Variants of a minibinder against a Terrabacteria cytoplasmic protein

The target was a cytoplasmic protein from the Terrabacteria group: MQTFLPYPDLHRSLRALDSKRLGKQRVETLQVMRALTVPGYGWQNHPVTRMWRGYRPALMAYQRETCAEWARRGFVDTCLAKTQDALAAVPEDLAAYLAGDYPLPPWFGDERLHRSHRSQLLTKDEEHYAPLFPDTPSGLDYVWPVGA

The starting minibinder: DRVYNGMWDNLTDDQYLAVSERLWEVAEARSAPTGQPIPPQTDAAFYNSFTAAEKEAVVDEMLLPSATTPSLQRRIAALKQVIREDEARRRRAQ

Computed backbone of the complex, before any changes:
Amino acid sequence: MQTFLPYPDLHRSLRALDSKRLGKQRVETLQVMRALTVPGYGWQNHPVTRMWRGYRPALMAYQRETCAEWARRGFVDTCLAKTQDALAAVPEDLAAYLAGDYPLPPWFGDERLHRSHRSQLLTKDEEHYAPLFPDTPSGLDYVWPVGA
Amino acid sequence: DRVYNGMWDNLTDDQYLAVSERLWEVAEARSAPTGQPIPPQTDAAFYNSFTAAEKEAVVDEMLLPSATTPSLQRRIAALKQVIREDEARRRRAQ
């Protein structure tokens, strides 16, 4: 369960993902949004959910970029609409997202976090990621900005 | 719908949601008596924390009711066999 960000840039990060990671990311981002909007949903104490708490519009923007890249690769996506439907339970956050007027999380741009994501991606598909991340060691633990 | 790598690579988005959500509920039920949070983990670490029996029970509960054709039933049986073989391989490596 993760929101992969190999770079401090949403578009660049999601274009870099191999199609298997990108496809799964759509589903997992929907689950994080449900954890932030649906009482009693799972993952509410998971560090991925805690790191986006208070940043639902930014997470929706992350999902928009994720699903846009999936569609650009020629795949059908149903997760974007479902994620926006979950966000609609919090009308002020939906409005902020639609207006493009919302903060990014404070951990966005922390090189330690982004490097840890690159390192983990190398363990998942070395052939795809080694040319992209030539100076990143493989197998570093995830950095969680909110703690484990 | 697209699937992702590993043991679950051939699941649809909805099948993966059902299995992953149910496995998370199992993990929360284990950790609740300890008072400890579920640790940060890779997908491999998360899924390897369950026994084959636990994974097969989740597959039976969440996927088997929708397997209405012999082809779908064979796919579920093949997934359960992969689950059992994976546990056996990990035990031999211990």

Every structure and binding outcome here was predicted in silico, and none was measured.

The first mutant, W24→Y with P40→V, was predicted to outbind the start by a wide margin. In the binder's loop, P40 had made no lasting contact, whereas valine lay against target H46 and P47 and hydrogen-bonded to H46 through its backbone. On helix 2, Y24 retained the tryptophan's packing on target G42 and W43. The binder also shifted, so neither substitution could be credited alone. Both entered the working design.

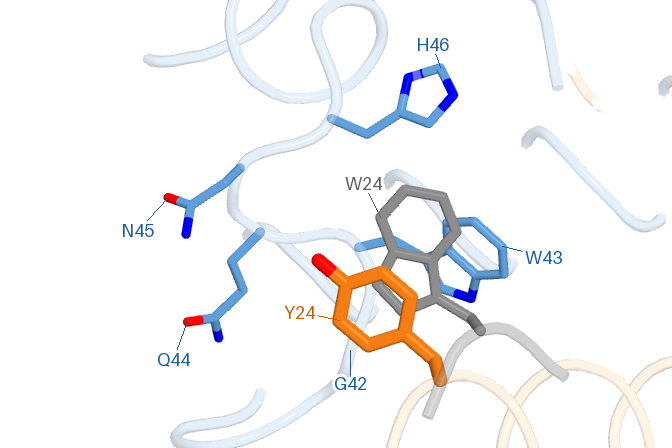
W24→Y beside target G42, W43 and H46, with the old side chain gray, the new one orange and target residues blue. These views use one predicted model apiece and draw its polar contacts as dashes; a bond that most other predictions lack is treated as absent in the text.

With Q41→R, the binder underperformed the working design in the prediction. This loop glutamine had only grazed target A148, and arginine formed a salt bridge with target D141. However, binder Y4 and W8 lost contacts on helix 1, which may have outweighed the gain.

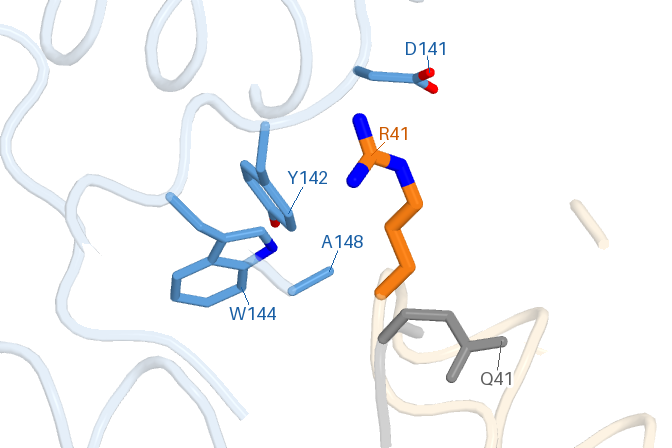
Q41→R with target D141, Y142, W144 and A148.

For V40→A, predicted binding was down. Alanine touched target P47 and A148 but gave up both the packing and the backbone hydrogen bond with H46. A methyl group was probably too small to seat the loop there.

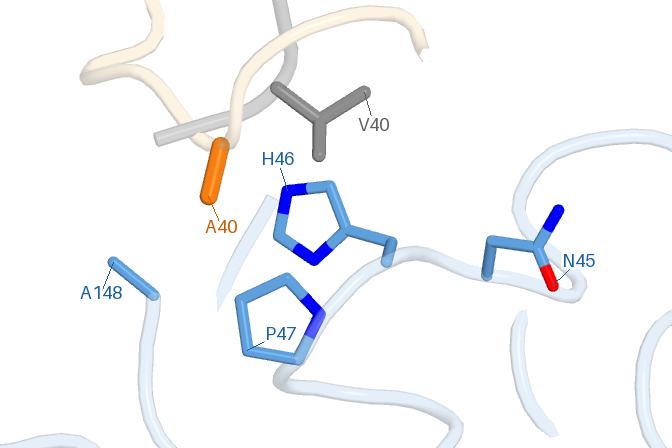
V40→A near target H46, P47 and A148.

Carrying W8→H and V40→T, the binder was expected to bind less readily. W8 had spanned target K24, V27 and E28, while the smaller histidine reached only K24. Threonine, shaped like valine but polar, still touched target H46 but lost P47 and the backbone hydrogen bond. Either loss could have been responsible.

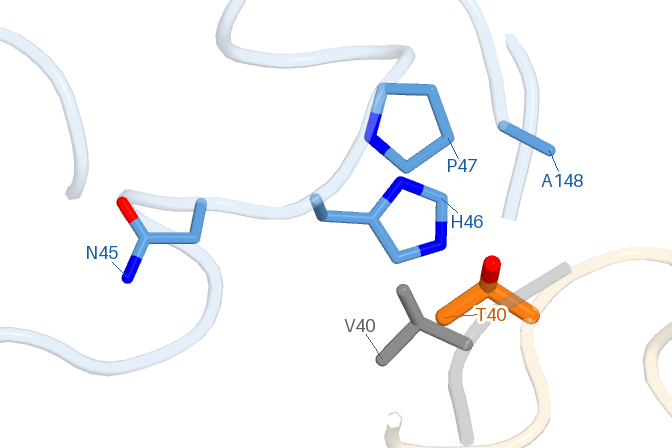
V40→T near target N45, H46 and P47.

Y4→E and N5→D together yielded a far tighter binder in the model. On helix 1, Y4 had hydrogen-bonded to target E28, and N5 had hardly reached K24. Now E4 formed a salt bridge with target K124, and D5 with R21 and K24. The binder repositioned, bringing its W8 against target K20, G23 and W70. Matching this basic patch with acids probably outweighed placing E4 near the like charge of target E28. Both substitutions were carried forward.

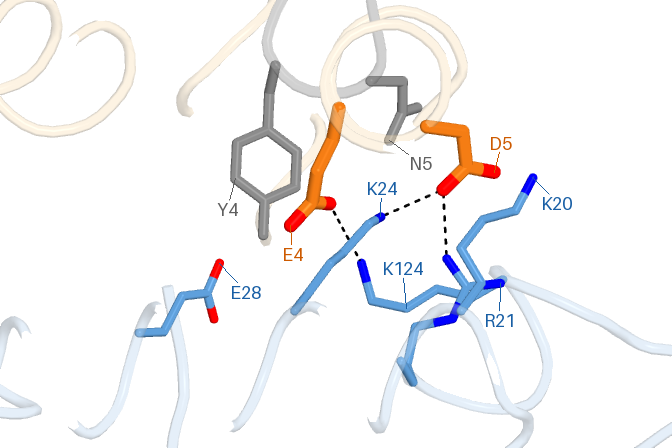
Y4→E and N5→D among target K20, R21, K24, E28 and K124.

The mutant with D5→L and Y24→F was predicted to fall far short of the working design. Leucine could not replace the salt bridges to target R21 and K24. Phenylalanine packed against target G42 and W43 but, lacking a hydroxyl, lost the hydrogen bond that Y24 by then made to the H46 backbone. Polar contacts thus went at two sites at once, and the pose moved.

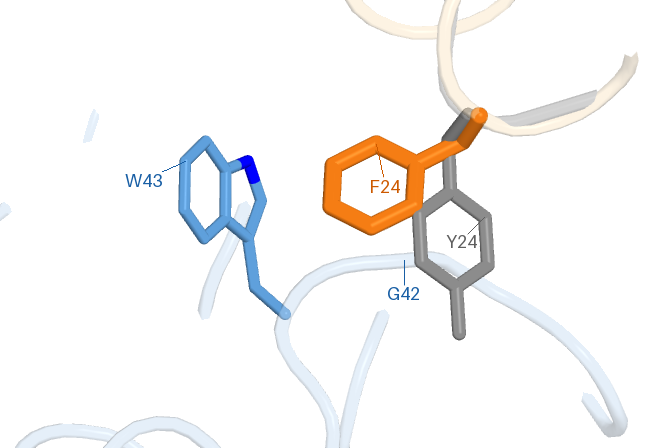
Y24→F by target G42 and W43, with the old binder laid onto the new pose.

With E21→M and V40→I, the modelled binder did worse than the working design. On helix 2, methionine stayed against target Y41 but lost the glutamate's hydrogen bond to it, along with contact with Q31 and W43. Isoleucine traded packing on target H46 for W144. The two effects could not be separated.

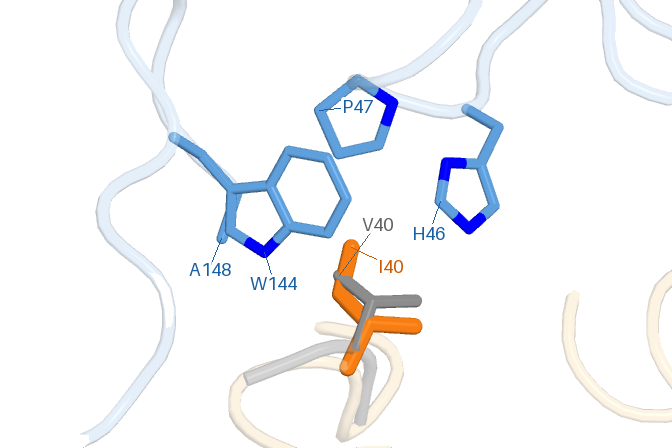
V40→I among target H46, P47, W144 and A148.

For Y16→W with D43→L, predicted binding was sharply down. Binder Y16 had lain across target K24, V27 and E28, hydrogen-bonding to the last, and tryptophan kept only V27. On helix 3, D43 had paired with target K124 and hydrogen-bonded to Y142 and the M1 backbone. Leucine offered only packing, against target M1 and W43, in an altered pose.

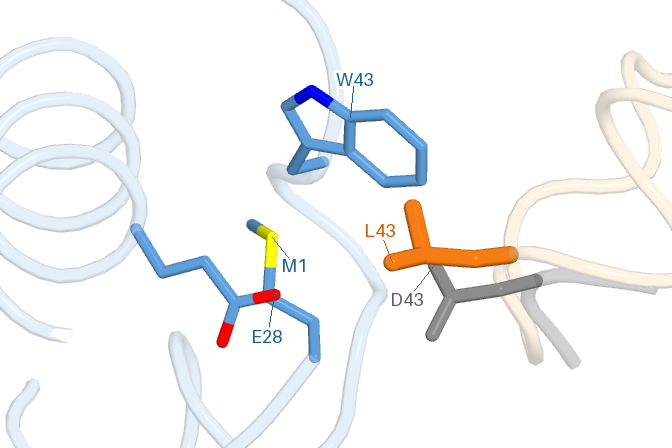
D43→L near target M1, E28 and W43, with the old binder superposed on the new pose.

Given D13→Y, the binder was expected to engage the target much less readily. Tyrosine at this helix 2 position still touched target V27 and hydrogen-bonded to R26, but the salt bridge to R26 was gone, as was that between binder D14 and target K82. Lost charge, added bulk or both were the likely cause.

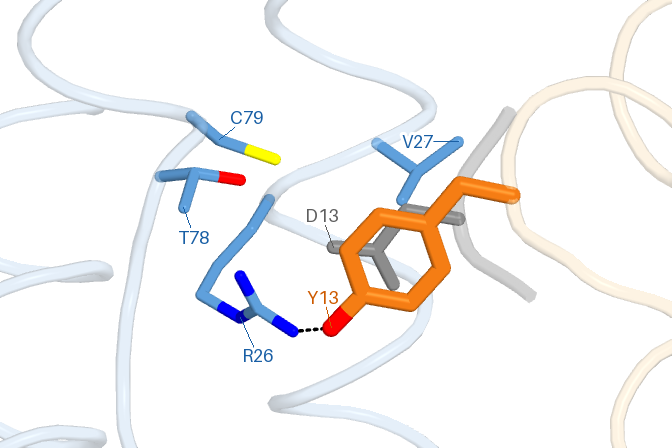
D13→Y with target R26, V27, T78 and C79.

Q41→N yielded a binder computed to be about equivalent to the working design. Both amides rested on target D141, and the hydrogen bond to target Y142 ran from backbone to backbone, so a shorter side chain apparently cost little. Glutamine stayed.

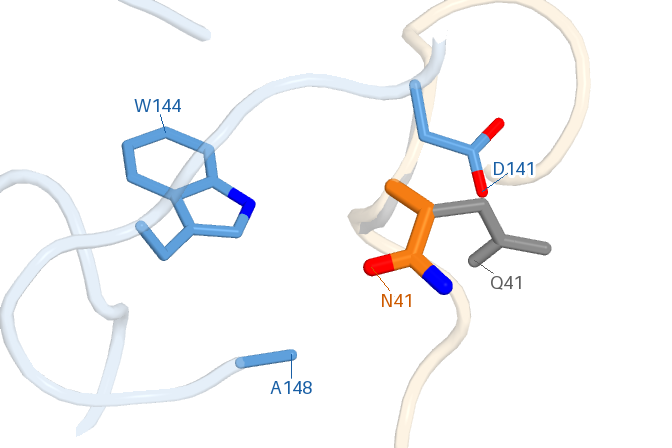
Q41→N beside target D141, W144 and A148.

The binder with E28→R and Q41→F was predicted to underperform the working design badly. Its own E28, on helix 2, had been marginal to the interface, and arginine found a hydrogen bond to the backbone of target G40. Phenylalanine, however, lost the glutamine's hold on target D141 and Y142. The whole binder moved, and its E4 parted from target K124.

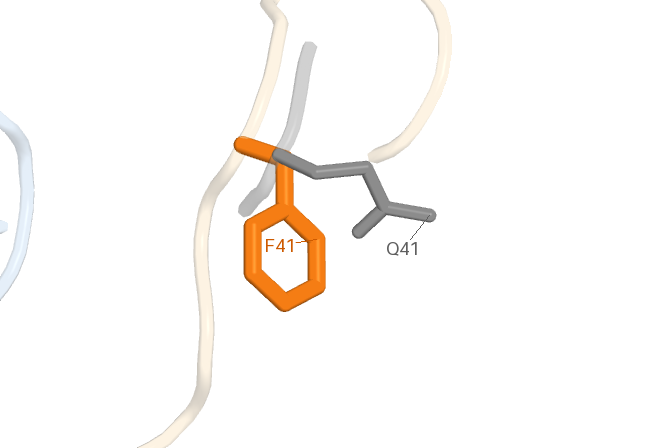
Q41→F with the old binder laid onto the new pose and no target residue near enough to draw.

With T42→S, the binder performed much like the working design in the model. The loop threonine had packed against target Q120 and D141, while serine merely brushed Q120 and Y142, suggesting that this packing contributed little. The substitution was not kept.

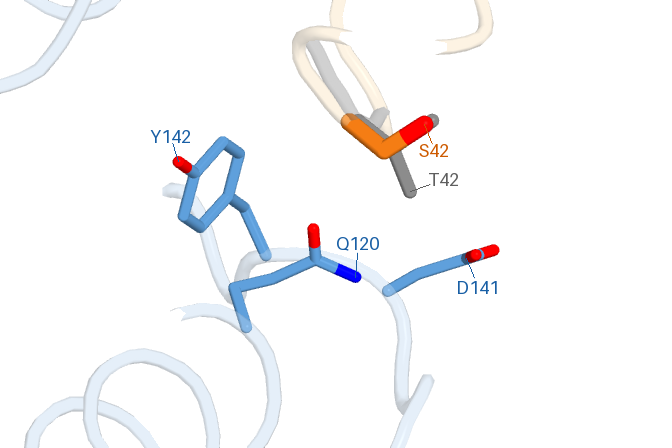
T42→S next to target Q120, D141 and Y142.

For E21→D, predicted binding was up. Glutamate had lain against target Q31, Y41 and W43 but hydrogen-bonded only to Y41. Aspartate bonded to all three, and the backbone of binder L17 gained a hydrogen bond to target Q31. Being shorter by a methylene seemingly placed the carboxylate better among these donors. D21 joined the working design.

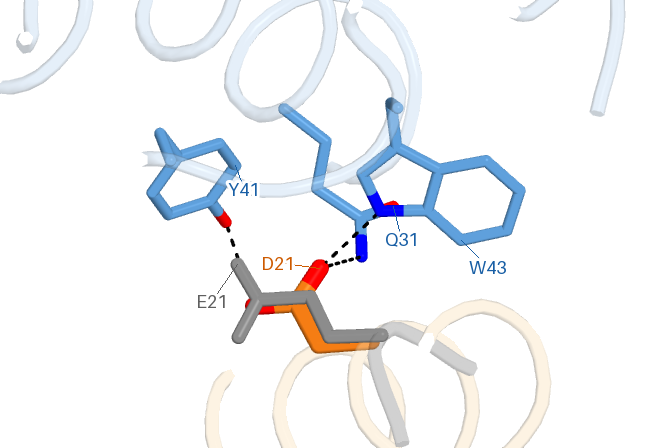
E21→D among target Q31, Y41 and W43.

Bearing E4→H and W8→H, the binder was expected to bind less readily. H4 hydrogen-bonded to target E28 in place of the salt bridges to K24 and K124. H8 kept target K24 but lost K20, G23 and W70. Helix 1 had given up both charge and packing surface, and either may have mattered.

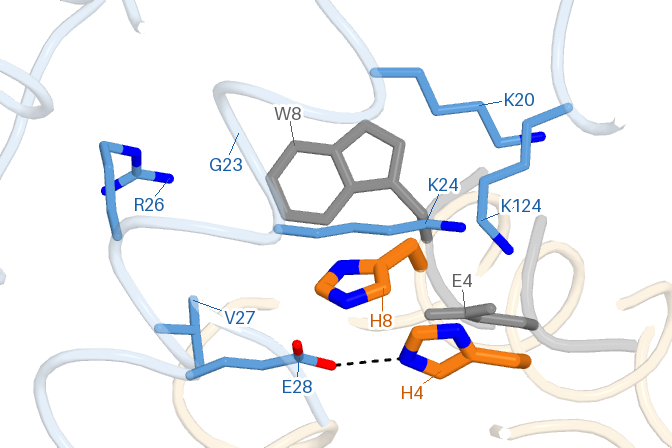
E4→H and W8→H with target K20, G23, K24, E28 and K124.

L17→Y gave a binder predicted to be roughly level with the working design. On helix 2, tyrosine preserved the leucine's contacts with target V27 and Q31 and exchanged L30 for R34, though the backbone hydrogen bond to Q31 went. The site appeared to have room for a ring without rewarding it, and leucine remained.

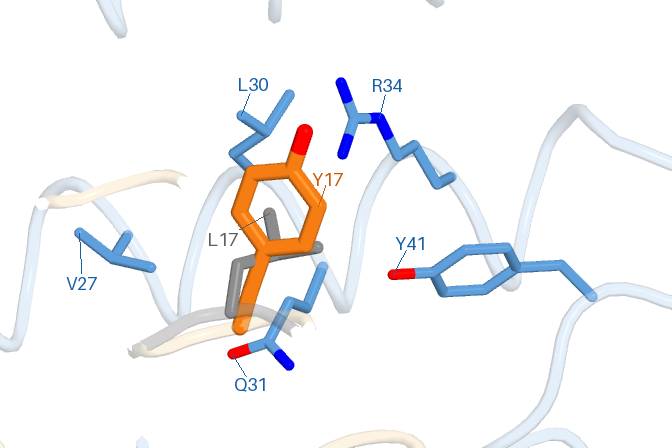
L17→Y against target V27, L30, Q31 and R34.

The mutant with W8→D and D13→W was modelled as binding far worse than the working design. D8 made no persistent contact where tryptophan had covered target K20, G23, K24 and W70. In a changed pose, W13 lay on target S19 and K20, and the salt bridge to R26 was lost. Extra acid near the basic patch evidently did not make up for these losses.

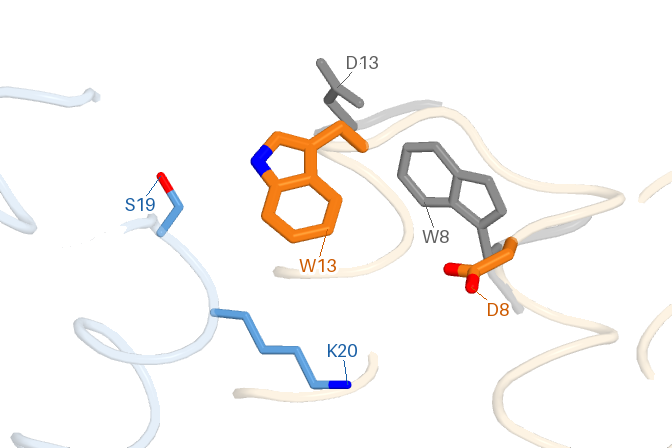
W8→D and D13→W near target S19 and K20, with the old binder superposed on the new pose.

With D13→E, predicted performance was about that of the working design. Glutamate kept both the salt bridge to target R26 and the packing on V27. Set beside the tyrosine result, this suggested that charge mattered more here than exact length. Aspartate was retained.

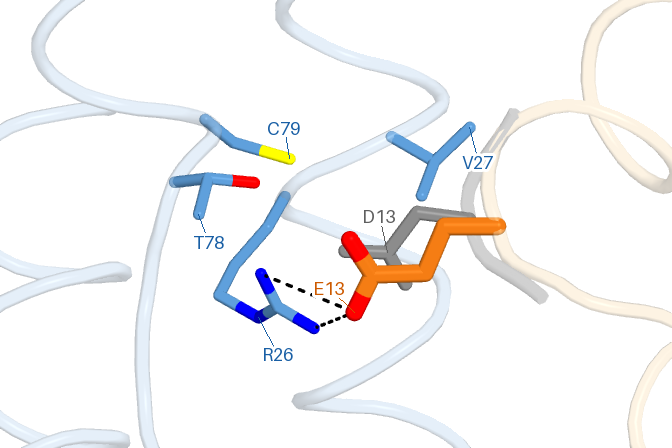
D13→E with target R26, V27, T78 and C79.

The best design overall was the E21→D mutant, which also carried Y4→E, N5→D, W24→Y and P40→V. It was predicted to bind far better than the start, with a confidently modelled interface.

Its sequence: DRVEDGMWDNLTDDQYLAVSDRLYEVAEARSAPTGQPIPVQTDAAFYNSFTAAEKEAVVDEMLLPSATTPSLQRRIAALKQVIREDEARRRRAQ

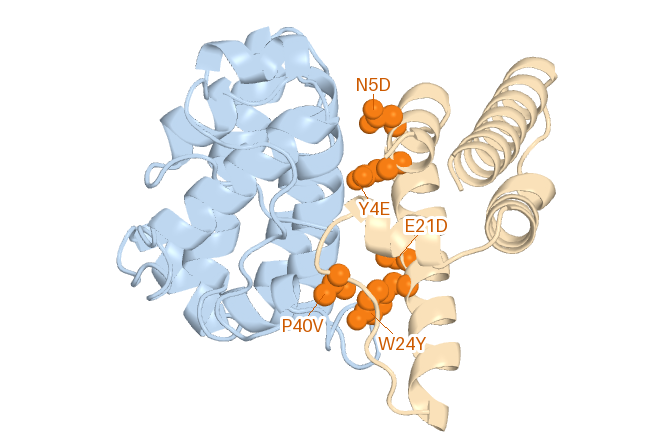
The final complex, with the target pale blue, the binder pale orange and side chains that differ from the start as orange spheres.

Taken together, the predictions favored an acidic binder face against the target's basic residues. Binder E4 and D5, introduced together, met target R21, K24 and K124, and either aspartate or glutamate at binder position 13 met target R26. A short acid at binder position 21 best suited the donors of target Q31, Y41 and W43. In the binder's loop, valine at 40 did better than alanine against target H46 and P47. The favored designs also kept aromatic W8, Y16 and Y24 and acidic D43, although these binder positions were only ever changed in double mutants. Binder positions 17, 41 and 42 tolerated tyrosine, asparagine and serine, respectively, without gain. The predictions argued against replacing the binder's interface acids with hydrophobic or aromatic residues, shrinking its W8 or V40, and putting a large side chain at its position 41.